The target was bacterial dihydrofolate reductase.

Target sequence: MTDLRVSALVAMDENRIIGSNNQLPWHIPEDLKRFKELTTGHTVVMGRKTYESIPGKVRPLPNRKNVVVSRTPESLDVPAGVDAISSVKEWLDSCREGTVVLPSPEIWIIGGAQIYEETKSLWDELYLTVVHSTHQGDVYFPRFEDSFELVSQEDRPGYSFMRYKRL

Starting nanobody sequence: QVKLQQSGGGLVQPGGSLRLSCAASESVRRSSAMGWYRQAPGNQRELVATITYGGTINYADSVKGRFTISRDNAKNTVYLQMNNLEPGDTAVYYCNLDQQYGPLVSLDYWGQGTQVTVSS

All structures and binding outcomes described here were predicted by computation rather than measured.

The first variant introduced p.Ser31Ile into the starting nanobody, which served as the template, or best design so far. It was expected to be a much weaker binder. In CDR1, Ser31 had rested against target Leu24 and hydrogen-bonded to the backbone of target Trp26. The variant could not be placed reliably, but isoleucine, larger and lacking a hydroxyl, may have fitted poorly there.

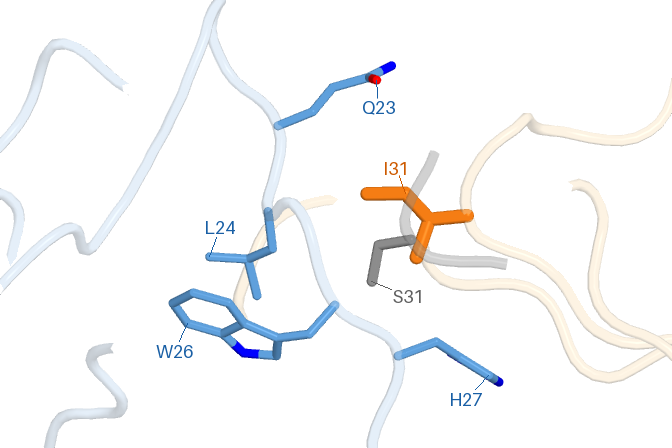
The p.Ser31Ile swap, with the old side chain in gray, the new one in orange, and target Gln23, Leu24, Trp26 and His27 in blue. The close-ups each come from a single predicted structure, whose polar contacts are dashed; the text follows the consensus of the predictions, so the two can differ.

The CDR3 swap p.Tyr101Leu was predicted to destabilize the complex. Binder Tyr101 had lain against target Pro55, and no dependable arrangement emerged with leucine. Aromatic rings stack well on proline, so losing the flat face was a plausible cause.

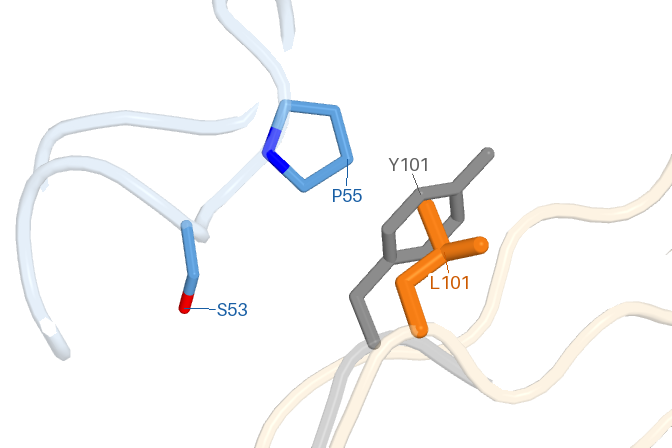
The p.Tyr101Leu swap beside target Ser53 and Pro55.

Next, p.Ser31Thr was expected to hurt binding greatly. Threonine retained a hydroxyl that could in principle reach the backbone of target Trp26, yet the binding geometry became uncertain. Its extra methyl group may have been hard to accommodate beside target Leu24.

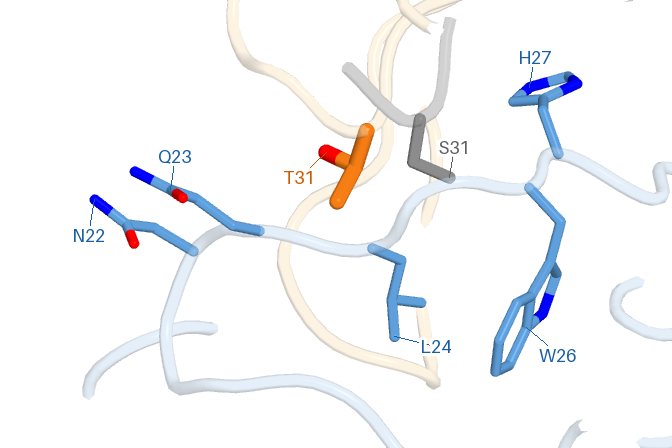
The p.Ser31Thr swap with target Gln23, Leu24, Trp26 and His27.

Combining p.Thr56Ile + p.Gln100Phe was predicted to destabilize the complex severely. Thr56 in CDR2 had made no lasting contact, whereas Gln100 in CDR3 had touched target His27 and hydrogen-bonded to the backbone of target Ile28. Neither new side chain could be located with confidence, and the loss could not be assigned to either swap alone.

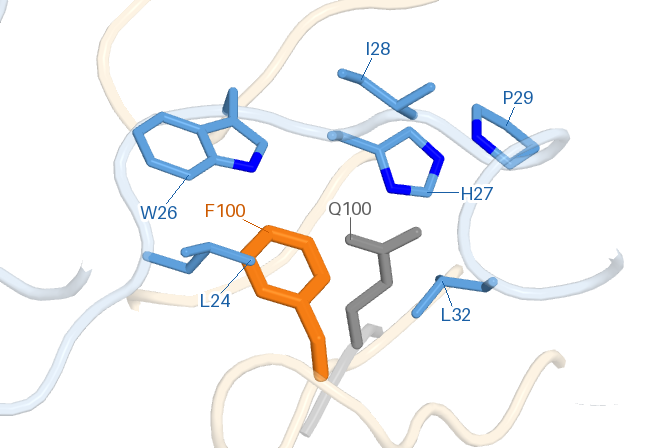
The p.Gln100Phe swap near target His27, Ile28, Pro29 and Leu32.

With p.Ser31Tyr, the nanobody was expected to be a far weaker binder. No trustworthy model showed what replaced the serine's contacts with target Leu24 and Trp26. Together with the isoleucine and threonine results, this suggested little room for a larger residue, with or without a hydroxyl. The starting design remained the template.

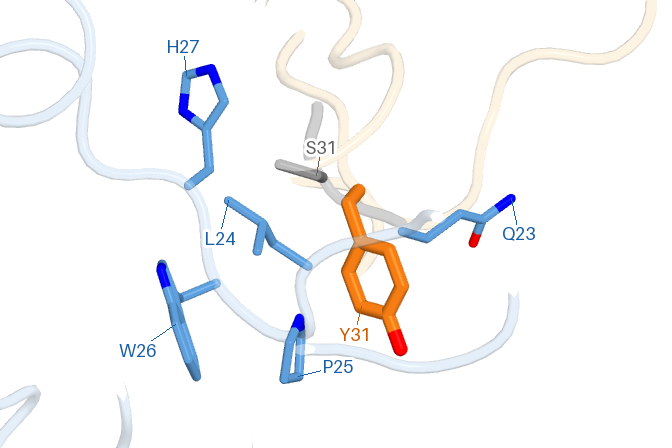
The p.Ser31Tyr swap along target residues Gln23 to His27.

The pair p.Thr52Gly + p.Gly102Tyr was predicted to stabilize the complex, and both swaps entered the template. In CDR2, Thr52 had only grazed target His27, and glycine made no steady contact. In CDR3, Gly102 had scarcely reached target Leu24, whereas tyrosine packed against target Leu24, Thr50 and Gly112 and formed a backbone hydrogen bond with target Ser53.

Nearby, binder Pro103 gained contacts with target Thr50, Ile54 and Ile110, while binder Leu104 left Ile54. Hydrogen bonds from binder Arg30 and Ser31 to target Gln23 and Trp26, respectively, were lost. Fuller packing by CDR3 may have outweighed these losses, although neither swap was tested alone.

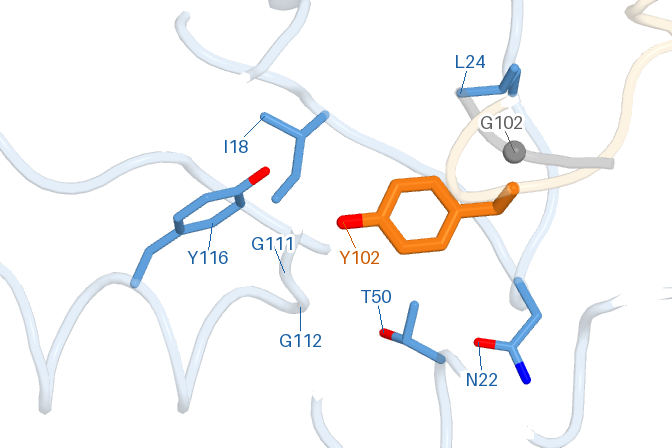
The p.Gly102Tyr swap among target Ile18, Leu24, Thr50 and Gly112.

On this template, p.Tyr101Asp + p.Tyr102Phe was expected to hurt binding badly. Aspartate put a charge where a ring had met target Pro55, and phenylalanine removed the hydroxyl from the ring beside target Leu24 and Thr50. The first change was chemically more drastic, but without a credible structure their effects could not be separated.

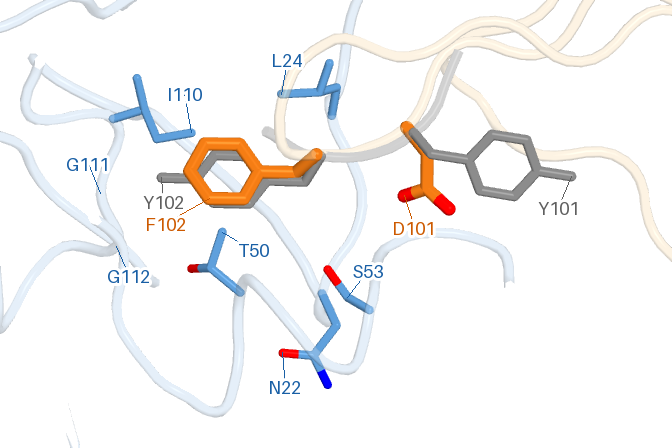
The p.Tyr101Asp + p.Tyr102Phe swaps with target Leu24, Thr50, Ser53 and Gly112.

A much weaker binder was expected from p.Ser32Thr + p.Leu107Asn. Binder Ser32 had brushed target His27, and binder Leu107 had leaned on target Pro55. The new contacts were unresolved. Polar asparagine may have spoiled a hydrophobic contact, though threonine could also have contributed.

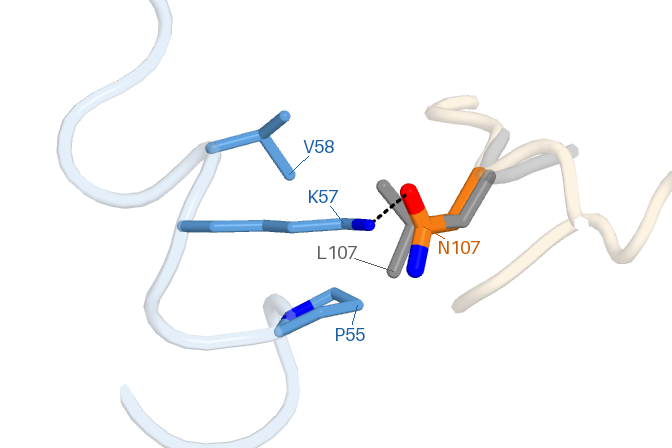
The p.Leu107Asn swap near target Pro55, Lys57 and Val58.

The single swap p.Ser106Val was predicted to destabilize the complex greatly. Ser106 in CDR3 had made only glancing contact with target Leu32, and the valine variant had no well-defined placement. So small a contact did not explain so large a loss.

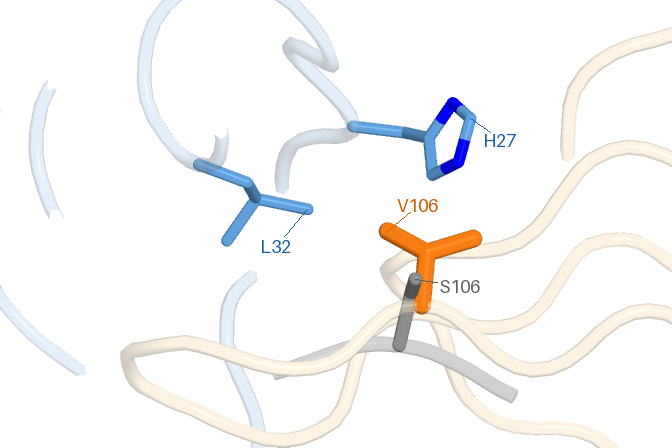
The p.Ser106Val swap with target His27 and Leu32.

The variant p.Ser32Leu + p.Ser106His was expected to be a far weaker binder. These serines had lain at the fringes of target His27 and Leu32, respectively, and their replacements could not be modelled dependably. Small residues may have mattered to the shape of the loops themselves.

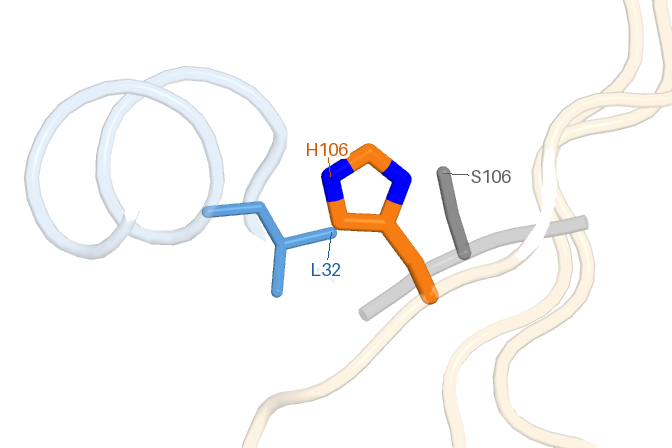
The p.Ser106His swap beside target Leu32.

In CDR3, p.Leu104Pro was expected to hurt binding. Leucine had packed against Asp31, Leu32 and Phe35 in a target helix. Proline kept the contacts with Leu32 and Phe35 but lost Asp31, suggesting that its compact ring covered the helix less fully. The template was unchanged.

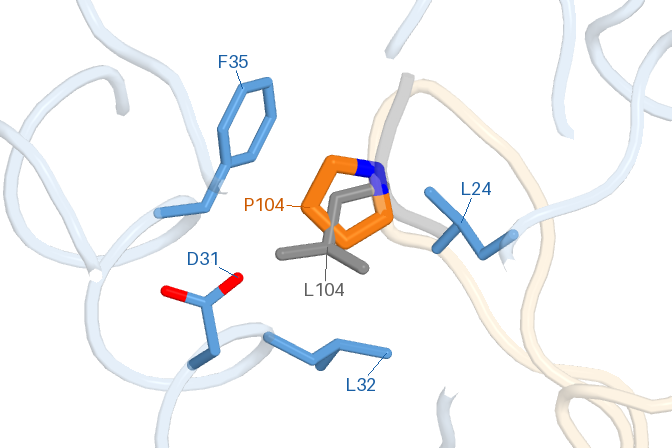
The p.Leu104Pro swap with target Leu24, Asp31, Leu32 and Phe35.

The swap p.Tyr101Phe was expected to give a stronger binder and was carried forward. Phenylalanine met target Pro55 as tyrosine had, consistent with the ring mattering more than its hydroxyl. A hydrogen bond also appeared between binder Gln1 and target Lys57, though its link to the swap was unclear.

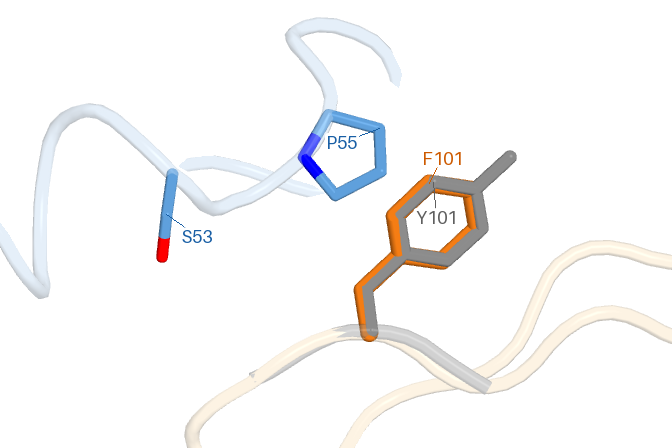
The p.Tyr101Phe swap beside target Ser53 and Pro55.

Introducing p.Gln100Ile + p.Phe101Leu was predicted to destabilize the complex severely. Isoleucine could not reproduce the glutamine side chain's hydrogen bond to the backbone of target Ile28, and leucine removed the ring facing target Pro55. The structure was uncertain and the swaps were confounded, but the result agreed with the earlier loss from leucine at binder position 101.

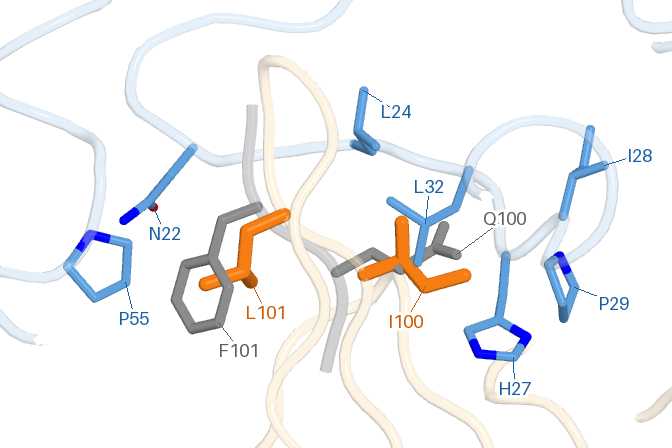
The p.Gln100Ile + p.Phe101Leu swaps with target His27, Ile28, Pro29 and Pro55.

In CDR1, p.Ser31Ala + p.Ser32Pro was expected to hurt binding greatly. Binder Ser31 had packed against target Leu24, while its neighbour had lightly touched target His27. No convincing bound arrangement was found. Proline may have distorted the loop backbone, or the missing hydroxyls may have mattered.

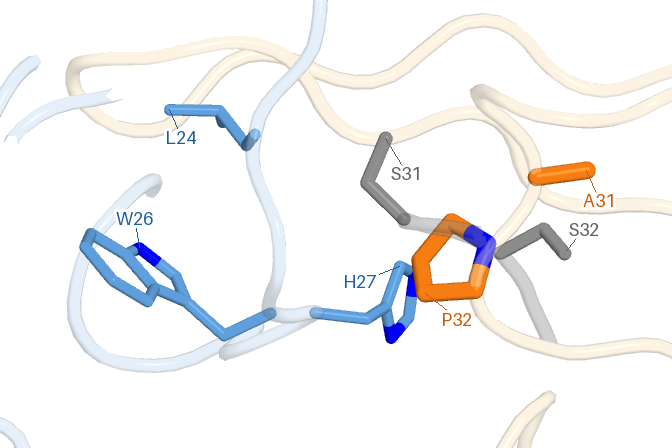
The p.Ser31Ala + p.Ser32Pro variant laid onto the earlier design's pose, with target Leu24, Trp26 and His27.

A nanobody carrying p.Ser32Pro + p.Pro103Thr was expected to be a much weaker binder. Unlike the peripheral Ser32, binder Pro103 had nestled against target Thr50, Ile54 and Ile110. Threonine could have cost both rigidity and hydrophobic packing, but the new contacts were unknown, and the added CDR1 proline could equally have been responsible.

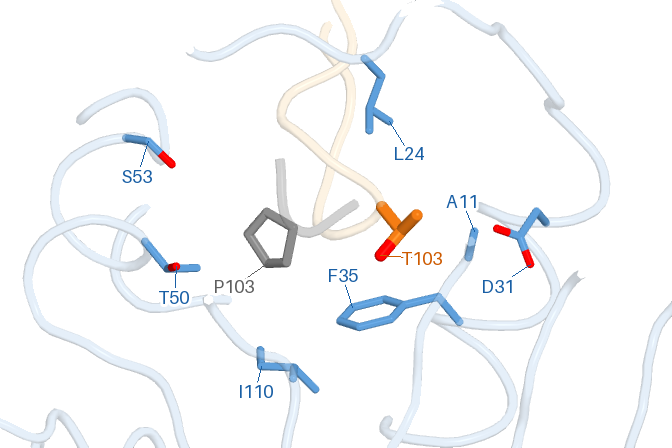
The p.Pro103Thr swap among target Phe35, Thr50, Ser53 and Ile110.

The combination p.Arg30Met + p.Gln100Phe was expected to help binding and became the template. Binder Arg30 had only skimmed target Leu24, whereas Met30 made a backbone hydrogen bond with target Gln23. Binder Phe100 gave up glutamine's hydrogen bond but spread its packing from target His27 to Ile28, Pro29 and Leu32 as well. Binder Ser31 regained its bond to the backbone of target Trp26, and binder Tyr102 lost its bond to target Ser53.

A broad ring plausibly suited this largely nonpolar patch. However, p.Gln100Phe had earlier been part of a large predicted loss, with another partner and another template. Its value may have depended on context, and neither swap here could take sole credit.

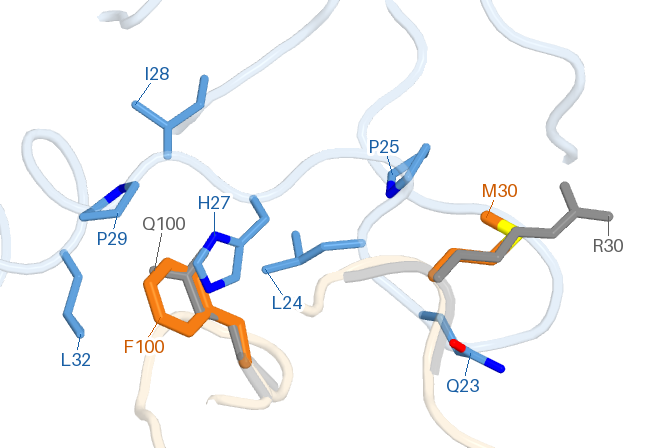
The p.Arg30Met + p.Gln100Phe swaps with target Gln23, His27, Ile28, Pro29 and Leu32.

Together, p.Asp98Pro + p.Tyr102Arg were predicted to destabilize the complex greatly. Proline removed the carboxylate that had hydrogen-bonded to target His27, and arginine put a flexible, charged chain where a ring had met target Leu24 and Thr50. Either could have been costly, and the model was too uncertain to distinguish them.

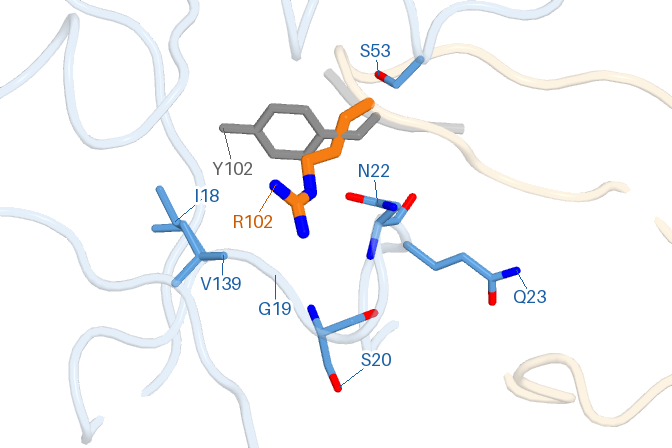
The p.Tyr102Arg swap near target Ile18, Ser20, Asn22 and Ser53.

With p.Leu104Tyr, a weaker binder was expected, so leucine stayed. Tyrosine retained the contacts with target Asp31, Leu32 and Phe35, reached target Leu24, and hydrogen-bonded to Asp31. Elsewhere, binder Met30 gained target Ser20, binder Val105 exchanged target Leu61 for Pro55, and binder Leu107 lost target Val58. The larger ring may have shifted the loop, disturbing neighbouring hydrophobic contacts that were worth more than those it added.

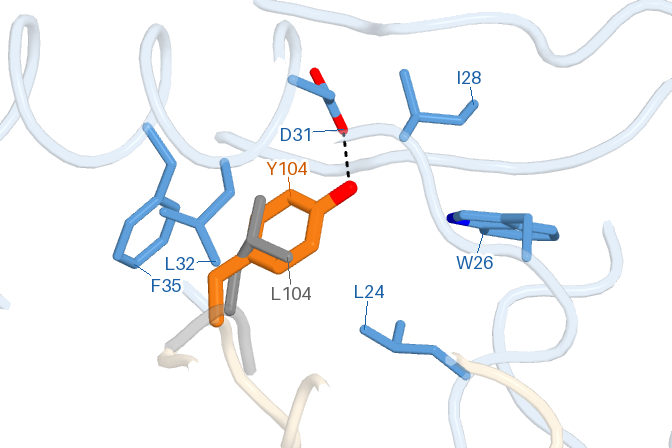
The p.Leu104Tyr swap with target Leu24, Asp31, Leu32 and Phe35.

The best design overall carried p.Arg30Met + p.Thr52Gly + p.Gln100Phe + p.Tyr101Phe + p.Gly102Tyr. It was expected to be a far stronger binder than the starting nanobody, and its interface was modelled with moderate confidence.

Final sequence: QVKLQQSGGGLVQPGGSLRLSCAASESVRMSSAMGWYRQAPGNQRELVATIGYGGTINYADSVKGRFTISRDNAKNTVYLQMNNLEPGDTAVYYCNLDQFFYPLVSLDYWGQGTQVTVSS

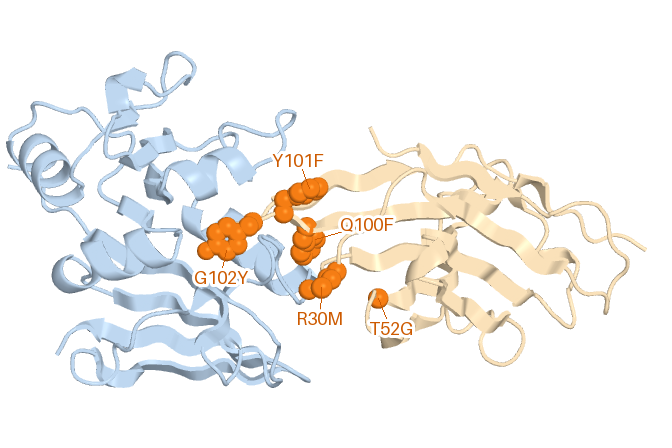
The whole final complex, with the target in pale blue, the binder in pale orange, and side chains that differ from the start as orange spheres.

Against this target, the predictions favored a largely hydrophobic CDR3 with a run of aromatic rings: Phe100 over target His27, Ile28, Pro29 and Leu32, Phe101 on target Pro55, and Tyr102 against target Leu24 and Thr50. Aliphatic residues continued the surface. Binder Pro103 met target Phe35, Thr50, Ile54 and Ile110, binder Leu104 covered the target helix at Asp31, Leu32 and Phe35, and binder Val105 and Leu107 together covered target Pro55, Val58 and Leu61.

Around this core, the favored design kept polar anchors, with binder Asp98 bonded to target His27 and the small binder Ser31 to the backbone of target Trp26. Binder Arg29 and Met30 engaged target Gln23.

In the binder, the predictions argued against enlarging Ser31, replacing the ring at position 101 with leucine, exchanging Leu104 for proline or tyrosine, and putting valine at position 106. Changes to Ser32, Asp98, Pro103, Leu107 and the newly installed Tyr102 also fared poorly, but only in pairs, so the case for preserving each was less certain.